Notebook: redesigning a minibinder against an HPt domain

The surface under study was one mostly helical face of an HPt domain-containing protein from a Gammaproteobacteria bacterium. HPt domains pass phosphoryl groups along in bacterial signalling. The binder was an 85-residue minibinder. All structures, and the direction of every binding change, were computed; none was confirmed by measurement.

Target sequence: MPDESDIQARLQALRTAYAEQLPDKLAEVARQWAGMQAQPWSPEQAAVLHRQLHTLAGSAPTFGFADIGRRARQAERLLKAWSNALHGPGEGEAAELNGHIQALCTGHGDLRA

Starting binder sequence: SGELSAEEFREILELLLEAMEEAYEEFLRENGFDEDDIESYDMLLDMDEEEVQGFVEVFSGHGPETIKRVATRYFRQVFEQAFLQ

Predicted complex (target, then binder):
């Protein structure tokens, strides 16, 4: 009981700290994707975005942001097929990925900060 | 270590990995999922080193039974929110 209360308080503090960092993490994803859209397709840049989404899909739900984690996983899944390809996504696929990234980065209503 | 010794860190991390695995198995069983239904599930393994360090430190100063019990319940909640919403 007392031990559990201490852990819960520490967990809440950690989640609060993560929430404070989260806007910058999301802005980095948005900048990476925007940069990719402004340039010819690059598997190297796709791998950077894939890693960012993969890390976010793991960390966000762990720290109390399940909706962000779920959206990041959906975006990661879409991007996975292209990350090592010499050719980029089709227009429809890029639009779908853009929709997921925009939703991540413009707020979900569930951010607890 | 104003923080944790390497041994203490390793011991807590091992308990957390065990708790995560136990919670994952219980979650799959209770909800009728196969591992194929949940493609990527590496949470602690995918977090960067600073994030893992911070999470491990949450449990510092507590006994292994308490860590295991509380972490298993926590990971169950995480899985439920990540995959059932």
């Amino acid at each position: 009981m007392p031990d559990e209360s201490d852990i819960q308080a520490r967990l809440q503090a950690l989640r609060t700290a993560y929430a404070e960092q989260l806007p910058d993490k999301l802005a980095e994803v948005a900048r990476q994707w925007a940069g990719m859209q402004a340039q010819p397709w690059s598997p190297e840049q796709a791998a950077v975005l894939h890693r960012q989404l993969h890390t976010l899909a793991g960390s966000a739900p762990t720290f109390g942001f399940a909706d962000i984690g779920r959206r990041a996983r959906q975006a990661e899944r879409l991007l996975k097929a292209w990350s090592n390809a010499l050719h980029g996504p089709g227009e429809g696929e890029a639009a779908e990925l853009n929709g997921h990234i925009q939703a991540l980065c413009t707020g979900h209503g569930d951010l607890r900060a | 270590s104003g923080e944790l010794s390497a041994e203490e860190f390793r011991e807590i991390l091992e308990l957390l990995l065990e708790a995560m695995e136990e919670a994952y198995e219980e979650f799959l069983r209770e909800n009728g999922f196969d591992e194929d239904d949940i493609e990527s599930y590496d949470m602690l393994l995918d977090m960067d080193e600073e994030e893992v360090q911070g999470f491990v430190e949450v449990f510092s100063g507590h006994g292994p039974e308490t860590i295991k019990r509380v972490a298993t319940r926590y990971f169950r909640q995480v899985f439920e929110q990540a995959f059932l919403q």

The covered face had a greasy middle, with target residues L11, L14, P61, T62 and F63, and a charged surround. Target D3, E4 and D6 lay on one side, target R70, R73 and R77 on another, and target K25 stood apart. In the starting model, binder M47, F55 and V58 filled the middle. Binder E39 paired with target R77, binder E51 with target K25, and binder R73 with target E4. Binder D46 hydrogen-bonded to target H54. This starting binder was the first working design.

The first mutant carried D46->N, in a binder loop, and A82->V, in the third helix. D46 hydrogen-bonded to target H54 and lay against it, while A82 made only slight contact with target P61, A66 and R70. In this binder, the pair was predicted to boost binding, by a plain margin, and both substitutions were carried forward. N46 kept its bond to target H54 and also touched target G58; V82 rested on target P61, and its backbone hydrogen-bonded to target R70. Since the H54 bond survived without the negative charge, a neutral polar side chain probably suited that spot, and the larger valine offered more greasy surface. The two effects were not separated.

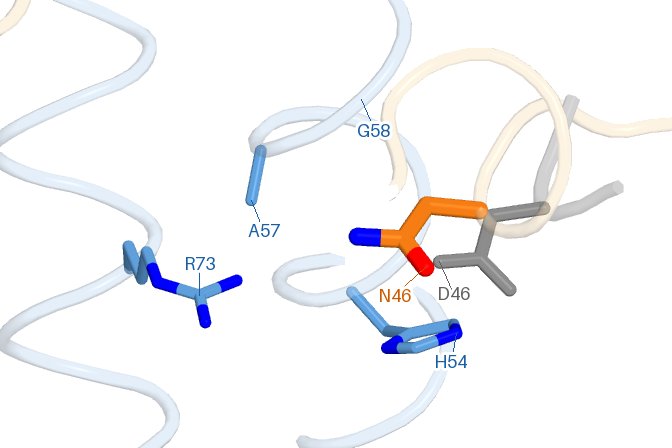
D46->N, with the old side chain in gray, the new one in orange and target residues H54, A57, G58 and R73 in blue. These views use one predicted model apiece and draw its polar contacts as dashes; the text goes by what most predictions agree on, which may be fewer bonds.

The next mutant combined M43->Q, in a loop, with T66->A, in the third helix. M43 lay against target G58 and P61, and T66 only grazed target D3 and I7. If both substitutions were made, binding would probably be untouched, so neither was kept. Q43 held on to target G58 but lost target P61, and A66 sat against target D3. Binder H62 gained a hydrogen bond to target D3 while binder R69 lost its salt bridge with target E4. These small gains and losses may have cancelled.

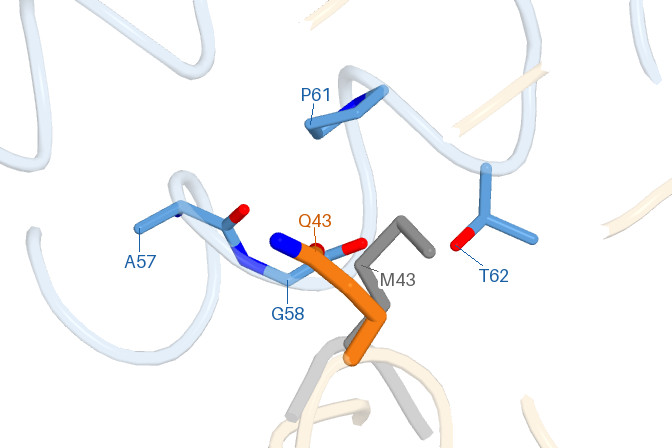
M43->Q, with target residues A57, G58, P61 and T62 drawn.

E39->G and R73->E came next, one in a loop and one in the third helix, and both removed a charged partner of the target. In the working design, E39 formed salt bridges with target R73 and R77, and binder R73 formed one with target E4. Introduced into the binder, the pair gave an affinity predicted to be plainly improved, and both were carried forward. G39 only skimmed the two target arginines, and E73 had no lasting contact. In their place, the backbone of binder I38 hydrogen-bonded to target R73, the side chain of N46 reached the backbone of target H54, and V82 touched target A66. Small, flexible glycine may have let the loop settle better, but the contacts alone do not prove it.

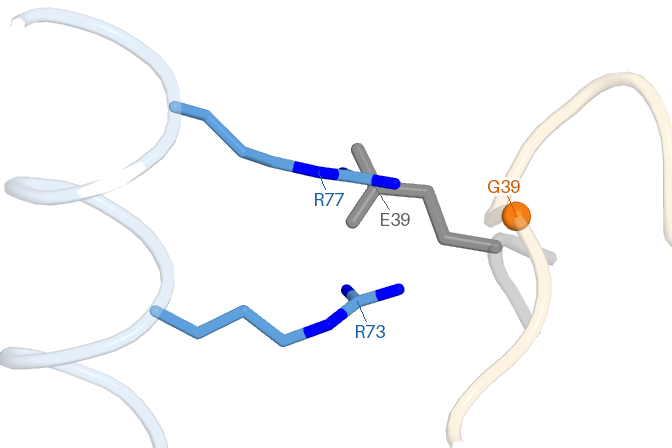
E39->G, with target residues R73 and R77 drawn.

The mutant after that held F59->Y, in the second helix, and V78->R, in the third. F59 lay against target I7, and V78 against target P61. In this binder, the two together were predicted to reduce binding severely, and the working design stood. The model no longer settled on a dependable docked arrangement, so no new contacts could be read. A long, charged arginine was probably a poor replacement for a small greasy residue beside a proline, though the tyrosine may have contributed.

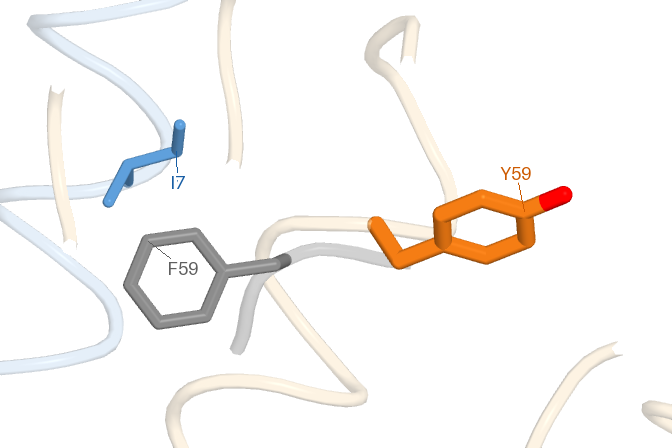
F59->Y laid onto the earlier design's pose, with target residue I7 drawn.

G54->A, in the second helix, was then paired with E73->R, which restored the original arginine in the third. G54 came only marginally near target L14, and E73 touched nothing steadily. If these substitutions were made, binding would probably be untouched; the working design stayed as it was. A54 did gain contact with target L14, and binder R73 regained its salt bridge with target E4. The added contacts do not explain why there was no net gain; perhaps an exposed salt bridge was worth little here.

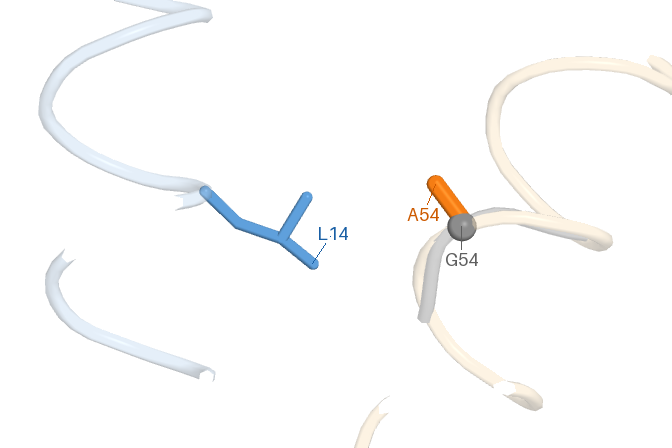
G54->A, with target residue L14 drawn.

Two side chains of the second helix were shortened next, E51->D and V58->A. E51 formed a salt bridge with target K25, hydrogen-bonded to target S59 and lay against target F63. V58 touched target I7, R10, L11 and L14, and its backbone hydrogen-bonded to target R10. Introduced into the binder, the pair gave an affinity predicted to be conserved, and neither was adopted. D51 kept only target F63, and A58 kept target R10 and L11, along with the backbone bond. Binder N46 lost target G58 and the backbone of target H54, whereas binder F59 gained target L11. That gain may have offset some of the loss, but the contacts do not fully account for the even result.

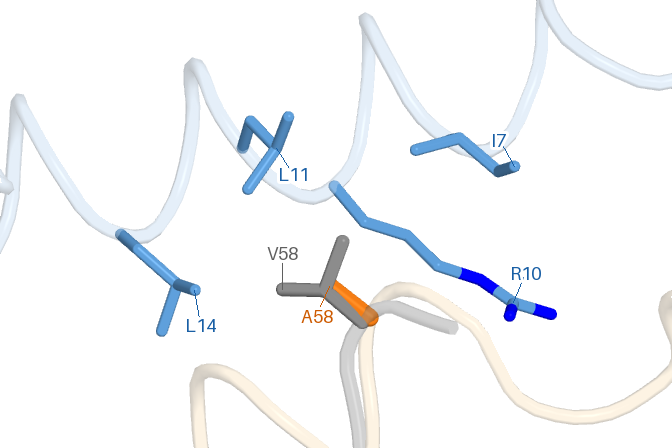
V58->A, with target residues I7, R10, L11 and L14 drawn.

M47->L, in a loop, was tested with Q85->E, near the binder's end. M47 sat among target G58, S59, T62 and F63, while Q85 had only a glancing contact with target R70. In this binder, the pair was predicted to reduce binding by a large margin, and the working design was retained. L47 still met target S59, T62 and F63 but lost G58, and E85 remained at the edge of target R70. Binder S40, Y41 and E51 each lost a contact as well. Leucine is greasy too, so greasiness alone was evidently not enough; its shorter, branched shape may have fitted less well than methionine.

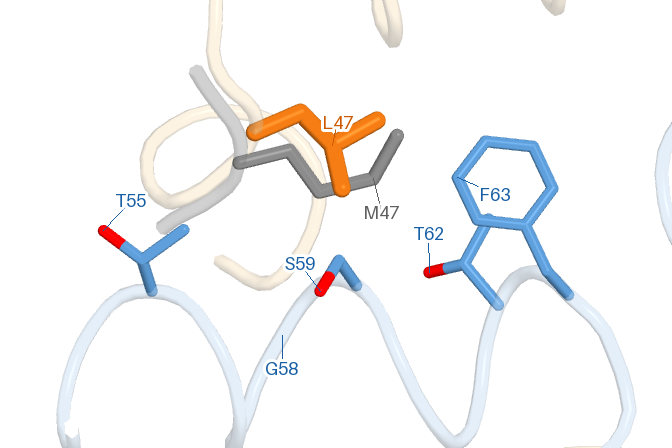
M47->L, with target residues T55, G58, S59, T62 and F63 drawn.

The next mutant changed E51->R, in the second helix, and Y74->F, in the third. E51 bridged to target K25 and bonded to target S59, and the side chain of Y74 hydrogen-bonded to the backbone of target T62 while its ring lay on target L11. If both substitutions were made, binding would probably be compromised, by a plain margin, and neither was kept. R51 found target Y18, F63 and Q21 but put a positive charge close to target K25. F74 kept its greasy contacts without the hydrogen bond. Like charges and the missing hydroxyl are both plausible causes, and this mutant could not separate them.

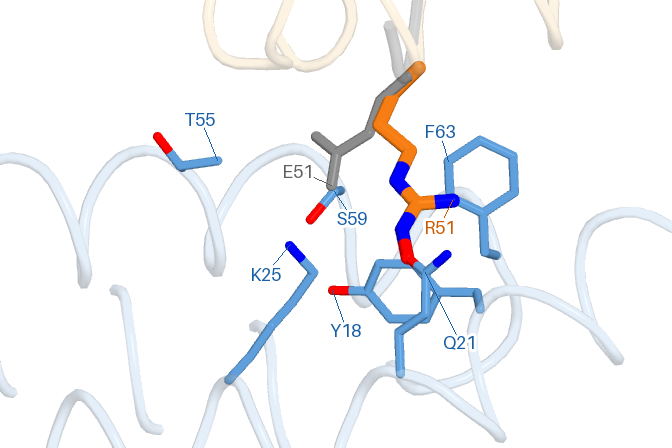
E51->R, with target residues Y18, Q21, K25, T55, S59 and F63 drawn.

E51->R appeared again, this time beside R69->D in the third helix. E51 had its salt bridge with target K25, and binder R69 had one with target E4. Introduced into the binder, this pair gave an affinity predicted to be badly compromised, and the working design went on unchanged. No reliable docked model emerged, so the new contacts are unknown. Both edits reversed a charge that had faced its opposite on the target, and repulsion in two places is a likely reason.

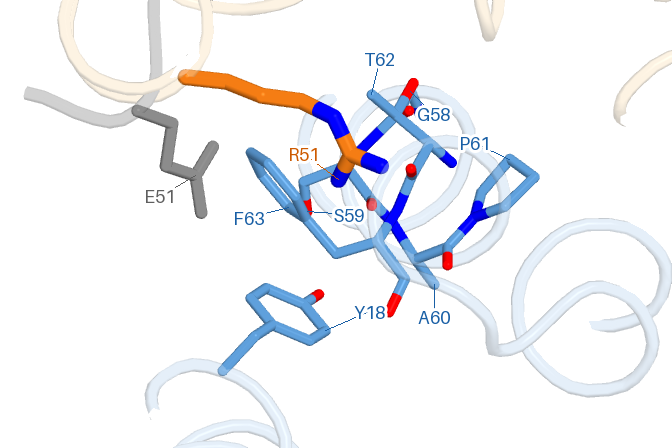
E51->R laid onto the earlier design's pose, with target residues Y18, G58, S59, A60, P61, T62 and F63 drawn.

V58->W, in the second helix, and T66->H, in the third, were then tried together. V58 nestled among target I7, R10, L11 and L14, while T66 had slight contact with target D3 and I7. In this binder, the two were predicted to reduce binding strongly, and neither was carried forward. The docked arrangement could not be modelled with confidence. Tryptophan is far bulkier than valine, so crowding at position 58 is the simplest inference, though the histidine was not cleared.

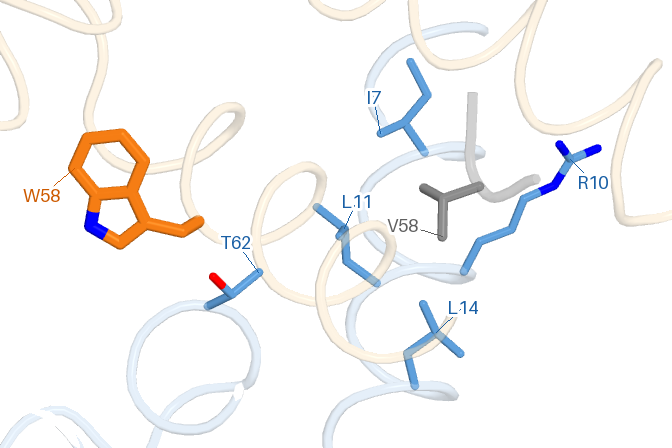
V58->W laid onto the earlier design's pose, with target residues I7, R10, L11, L14 and T62 drawn.

Next came G39->P, in the loop, and F55->H, in the second helix. G39 passed lightly by target R73 and R77, and F55 lay on target L11, T62 and F63. If this pair were introduced, binding would probably be heavily compromised, and the working design was kept. Again the prediction gave no trustworthy placement. Histidine is more polar than phenylalanine and probably suited that greasy patch poorly; proline is also much stiffer than glycine, so either edit could have mattered.

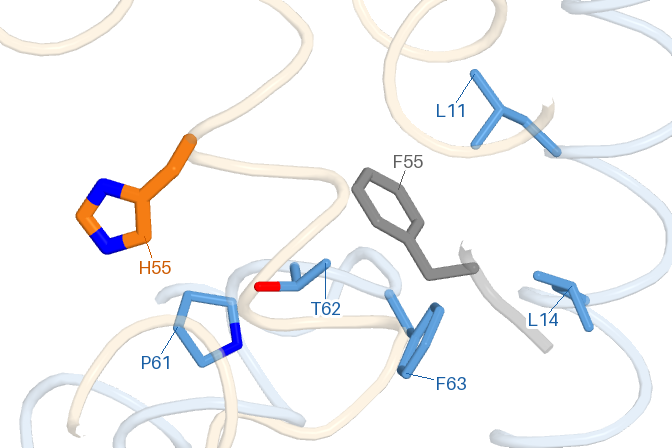
F55->H laid onto the earlier design's pose, with target residues L11, L14, P61, T62 and F63 drawn.

N46->D, which restored the starting residue in the loop, was joined to E51->D in the second helix. N46 bonded to both the side chain and the backbone of target H54 and touched target G58; E51 held target K25, S59 and F63. Introduced into the binder, the two gave an affinity predicted to be compromised, to a plain degree, so N46 and E51 remained. D46 kept the side-chain bond to target H54 but lost the backbone bond and target G58, and D51 kept only target F63. Binder F55 gained target L14, which evidently did not compensate. Lost polar contacts at both positions may explain the drop.

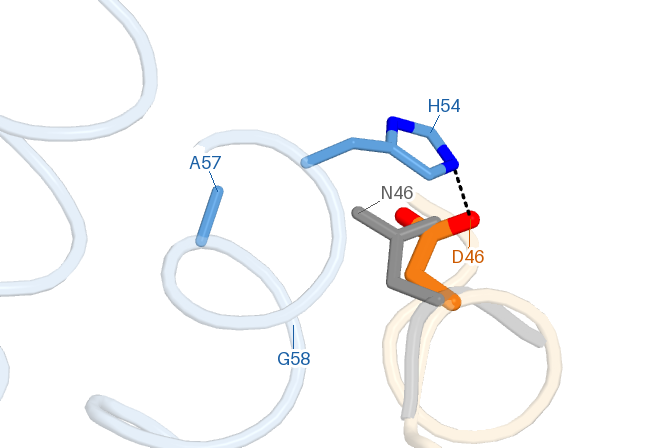
N46->D, with target residues H54, A57 and G58 drawn.

H62->R, in a loop, was coupled with T66->N, in the third helix. H62 hydrogen-bonded to target D6 and lay against target D3 and I7; T66 made only faint contact with target D3 and I7. In this binder, the pair was predicted to reduce binding greatly, and it was set aside. No docked position could be trusted. A positive arginine should in principle have suited two target aspartates, so charge does not explain the result; its greater length may have been awkward.

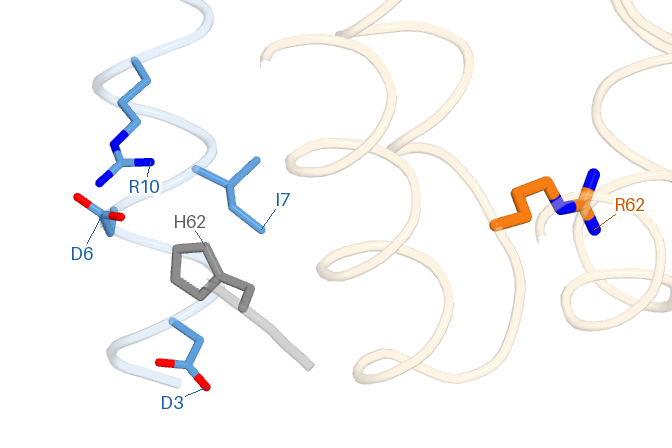
H62->R laid onto the earlier design's pose, with target residues D3, D6, I7 and R10 drawn.

Two greasy loop residues were replaced by charged ones in the following mutant, L45->E and M47->K. L45 was only just within reach of target H54, while M47 sat among target G58, S59, T62 and F63. If both were made, binding would probably be severely compromised, and the working design held. Neither new side chain kept a steady contact with the target, and the backbone bonds from binder I38 and S40 to target R73 disappeared. A charged lysine was probably unsuited to the greasy patch that methionine had filled.

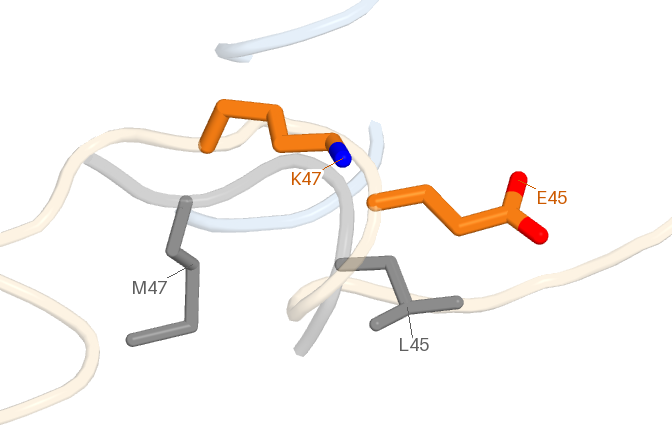
M47->K and L45->E, with the old binder laid onto the new pose and no target residue close enough to be drawn.

N46->D returned with Q81->D, in the third helix. N46 had its two bonds to target H54, and Q81 hydrogen-bonded to target R70 through its backbone. Introduced into the binder, the pair gave an affinity predicted to be plainly compromised, and neither entered the working design. D46 kept the side-chain bond to target H54 and gained a backbone bond to target T55, but lost the backbone of target H54 and target G58. D81 kept its backbone bond. Binder M43, M47 and E51 each lost a contact. The weaker hold on target H54 may have contributed, though the role of D81 was unclear.

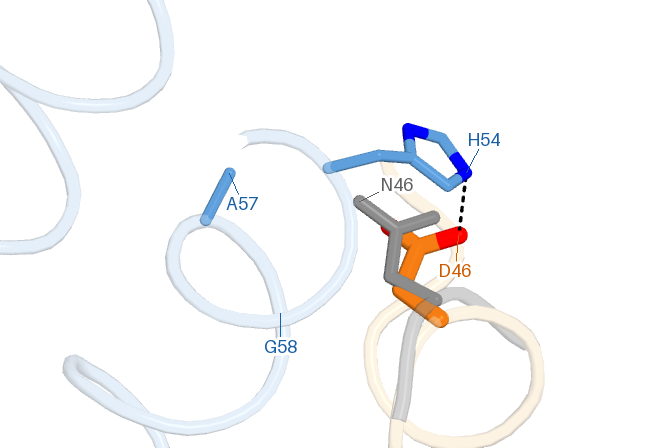
N46->D, with target residues H54, A57 and G58 drawn.

The same N46->D was then set beside V58->L in the second helix. N46 held target H54 as before, and V58 touched target I7, R10, L11 and L14. In this binder, the combination was predicted to reduce binding by a large margin, and the working design survived intact. D46 again lost the backbone of target H54 and target G58. L58 kept its backbone bond and most of its neighbours but lost target I7. Leucine is only slightly larger than valine, so a tight fit there is a possible reason, not a demonstrated one.

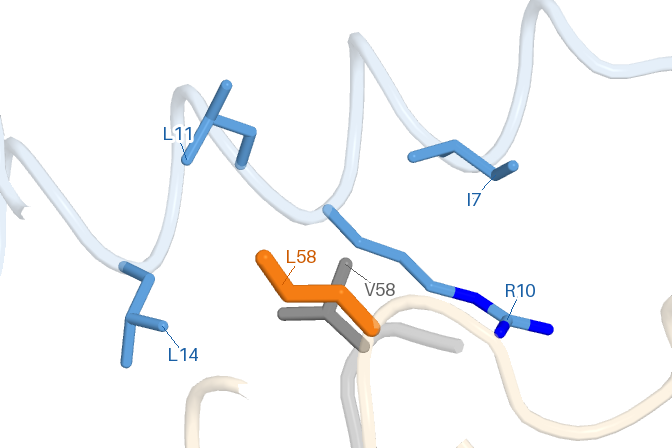
V58->L, with target residues I7, R10, L11 and L14 drawn.

E51->D was next combined with F59->L, both in the second helix. E51 held target K25, S59 and F63, and F59 lay on target I7. If these substitutions were made, binding would probably be strongly compromised, and neither was adopted. D51 only skirted target S59 and F63, and L59 had little left of target I7. Binder S60 also lost its side-chain bond to target R10. The smaller, non-aromatic leucine probably covered target I7 less well, with the shortened acid as a possible second cause.

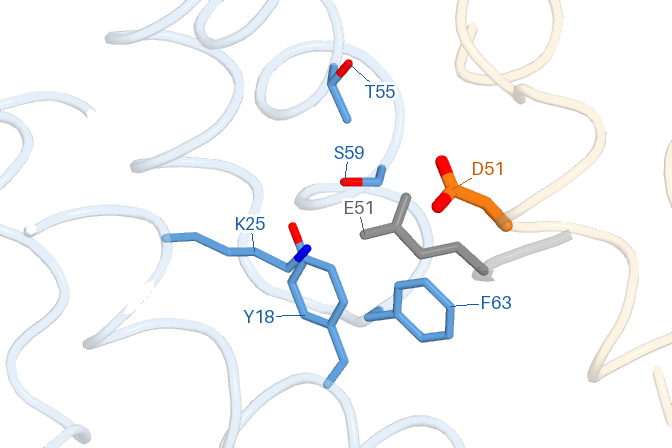
E51->D, with target residues Y18, K25, T55, S59 and F63 drawn.

The last mutant paired L45->Q, in the loop, with V78->I, in the third helix. L45 was at the fringe of target H54, and V78 lay against target P61. Introduced into the binder, the two gave an affinity predicted to be plainly compromised, and the working design stayed in place. Q45 had no steady contact, I78 still lay on target P61, and binder E51 lost its bond to target S59. These small changes do not clearly explain the result.

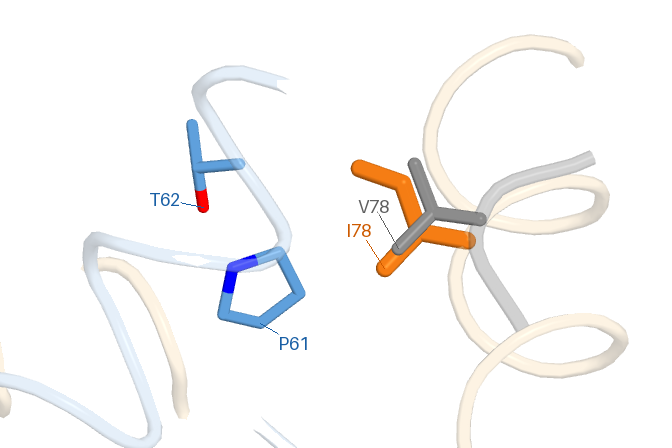
V78->I, with target residues P61 and T62 drawn.

The best design overall was therefore the working design carrying D46->N, A82->V, E39->G and R73->E. It was predicted to bind far better than the starting binder, in a confidently modelled pose.

Final binder sequence: SGELSAEEFREILELLLEAMEEAYEEFLRENGFDEDDIGSYDMLLNMDEEEVQGFVEVFSGHGPETIKRVATEYFRQVFEQVFLQ

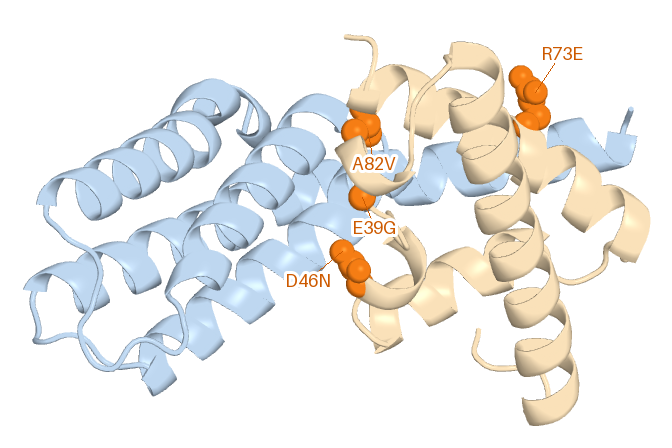
The whole final complex, with the target in pale blue, the binder in pale orange and the side chains that differ from the start as orange spheres.

Taken together, the predictions favor a binder that fills the greasy middle of this target closely and places polar groups selectively around it. Binder position 47 appeared to want methionine against target G58, S59, T62 and F63; leucine and lysine each came in mutants that fell far behind. Position 55 favored a greasy aromatic, and position 59 favored phenylalanine against target I7, though each replacement had a partner that could share the blame. At position 58, valine was the safest choice: alanine was tolerated in its one pairing, while leucine and tryptophan appeared only in large losses. Position 78 favored valine beside target P61.

Around that core, position 46 favored neutral asparagine for target H54; all three returns to aspartate came in weaker mutants, always with a partner. Position 51 favored glutamate, facing target K25. Arginine there accompanied losses twice, while aspartate was tolerated once and accompanied losses twice. Tyrosine at 74, with its bond to the backbone of target T62, and arginine at 69, facing target E4, also looked worth keeping, as did histidine at 62 near target D3 and D6. Not every charge pair paid: the design improved when E39 and binder R73 were replaced together, and restoring R73 alongside G54->A brought no gain. The things to avoid were charged side chains in the greasy middle, like charges facing each other, and bulk where valine already fitted. Because most edits came in pairs, these remain computed tendencies to be tested one substitution at a time.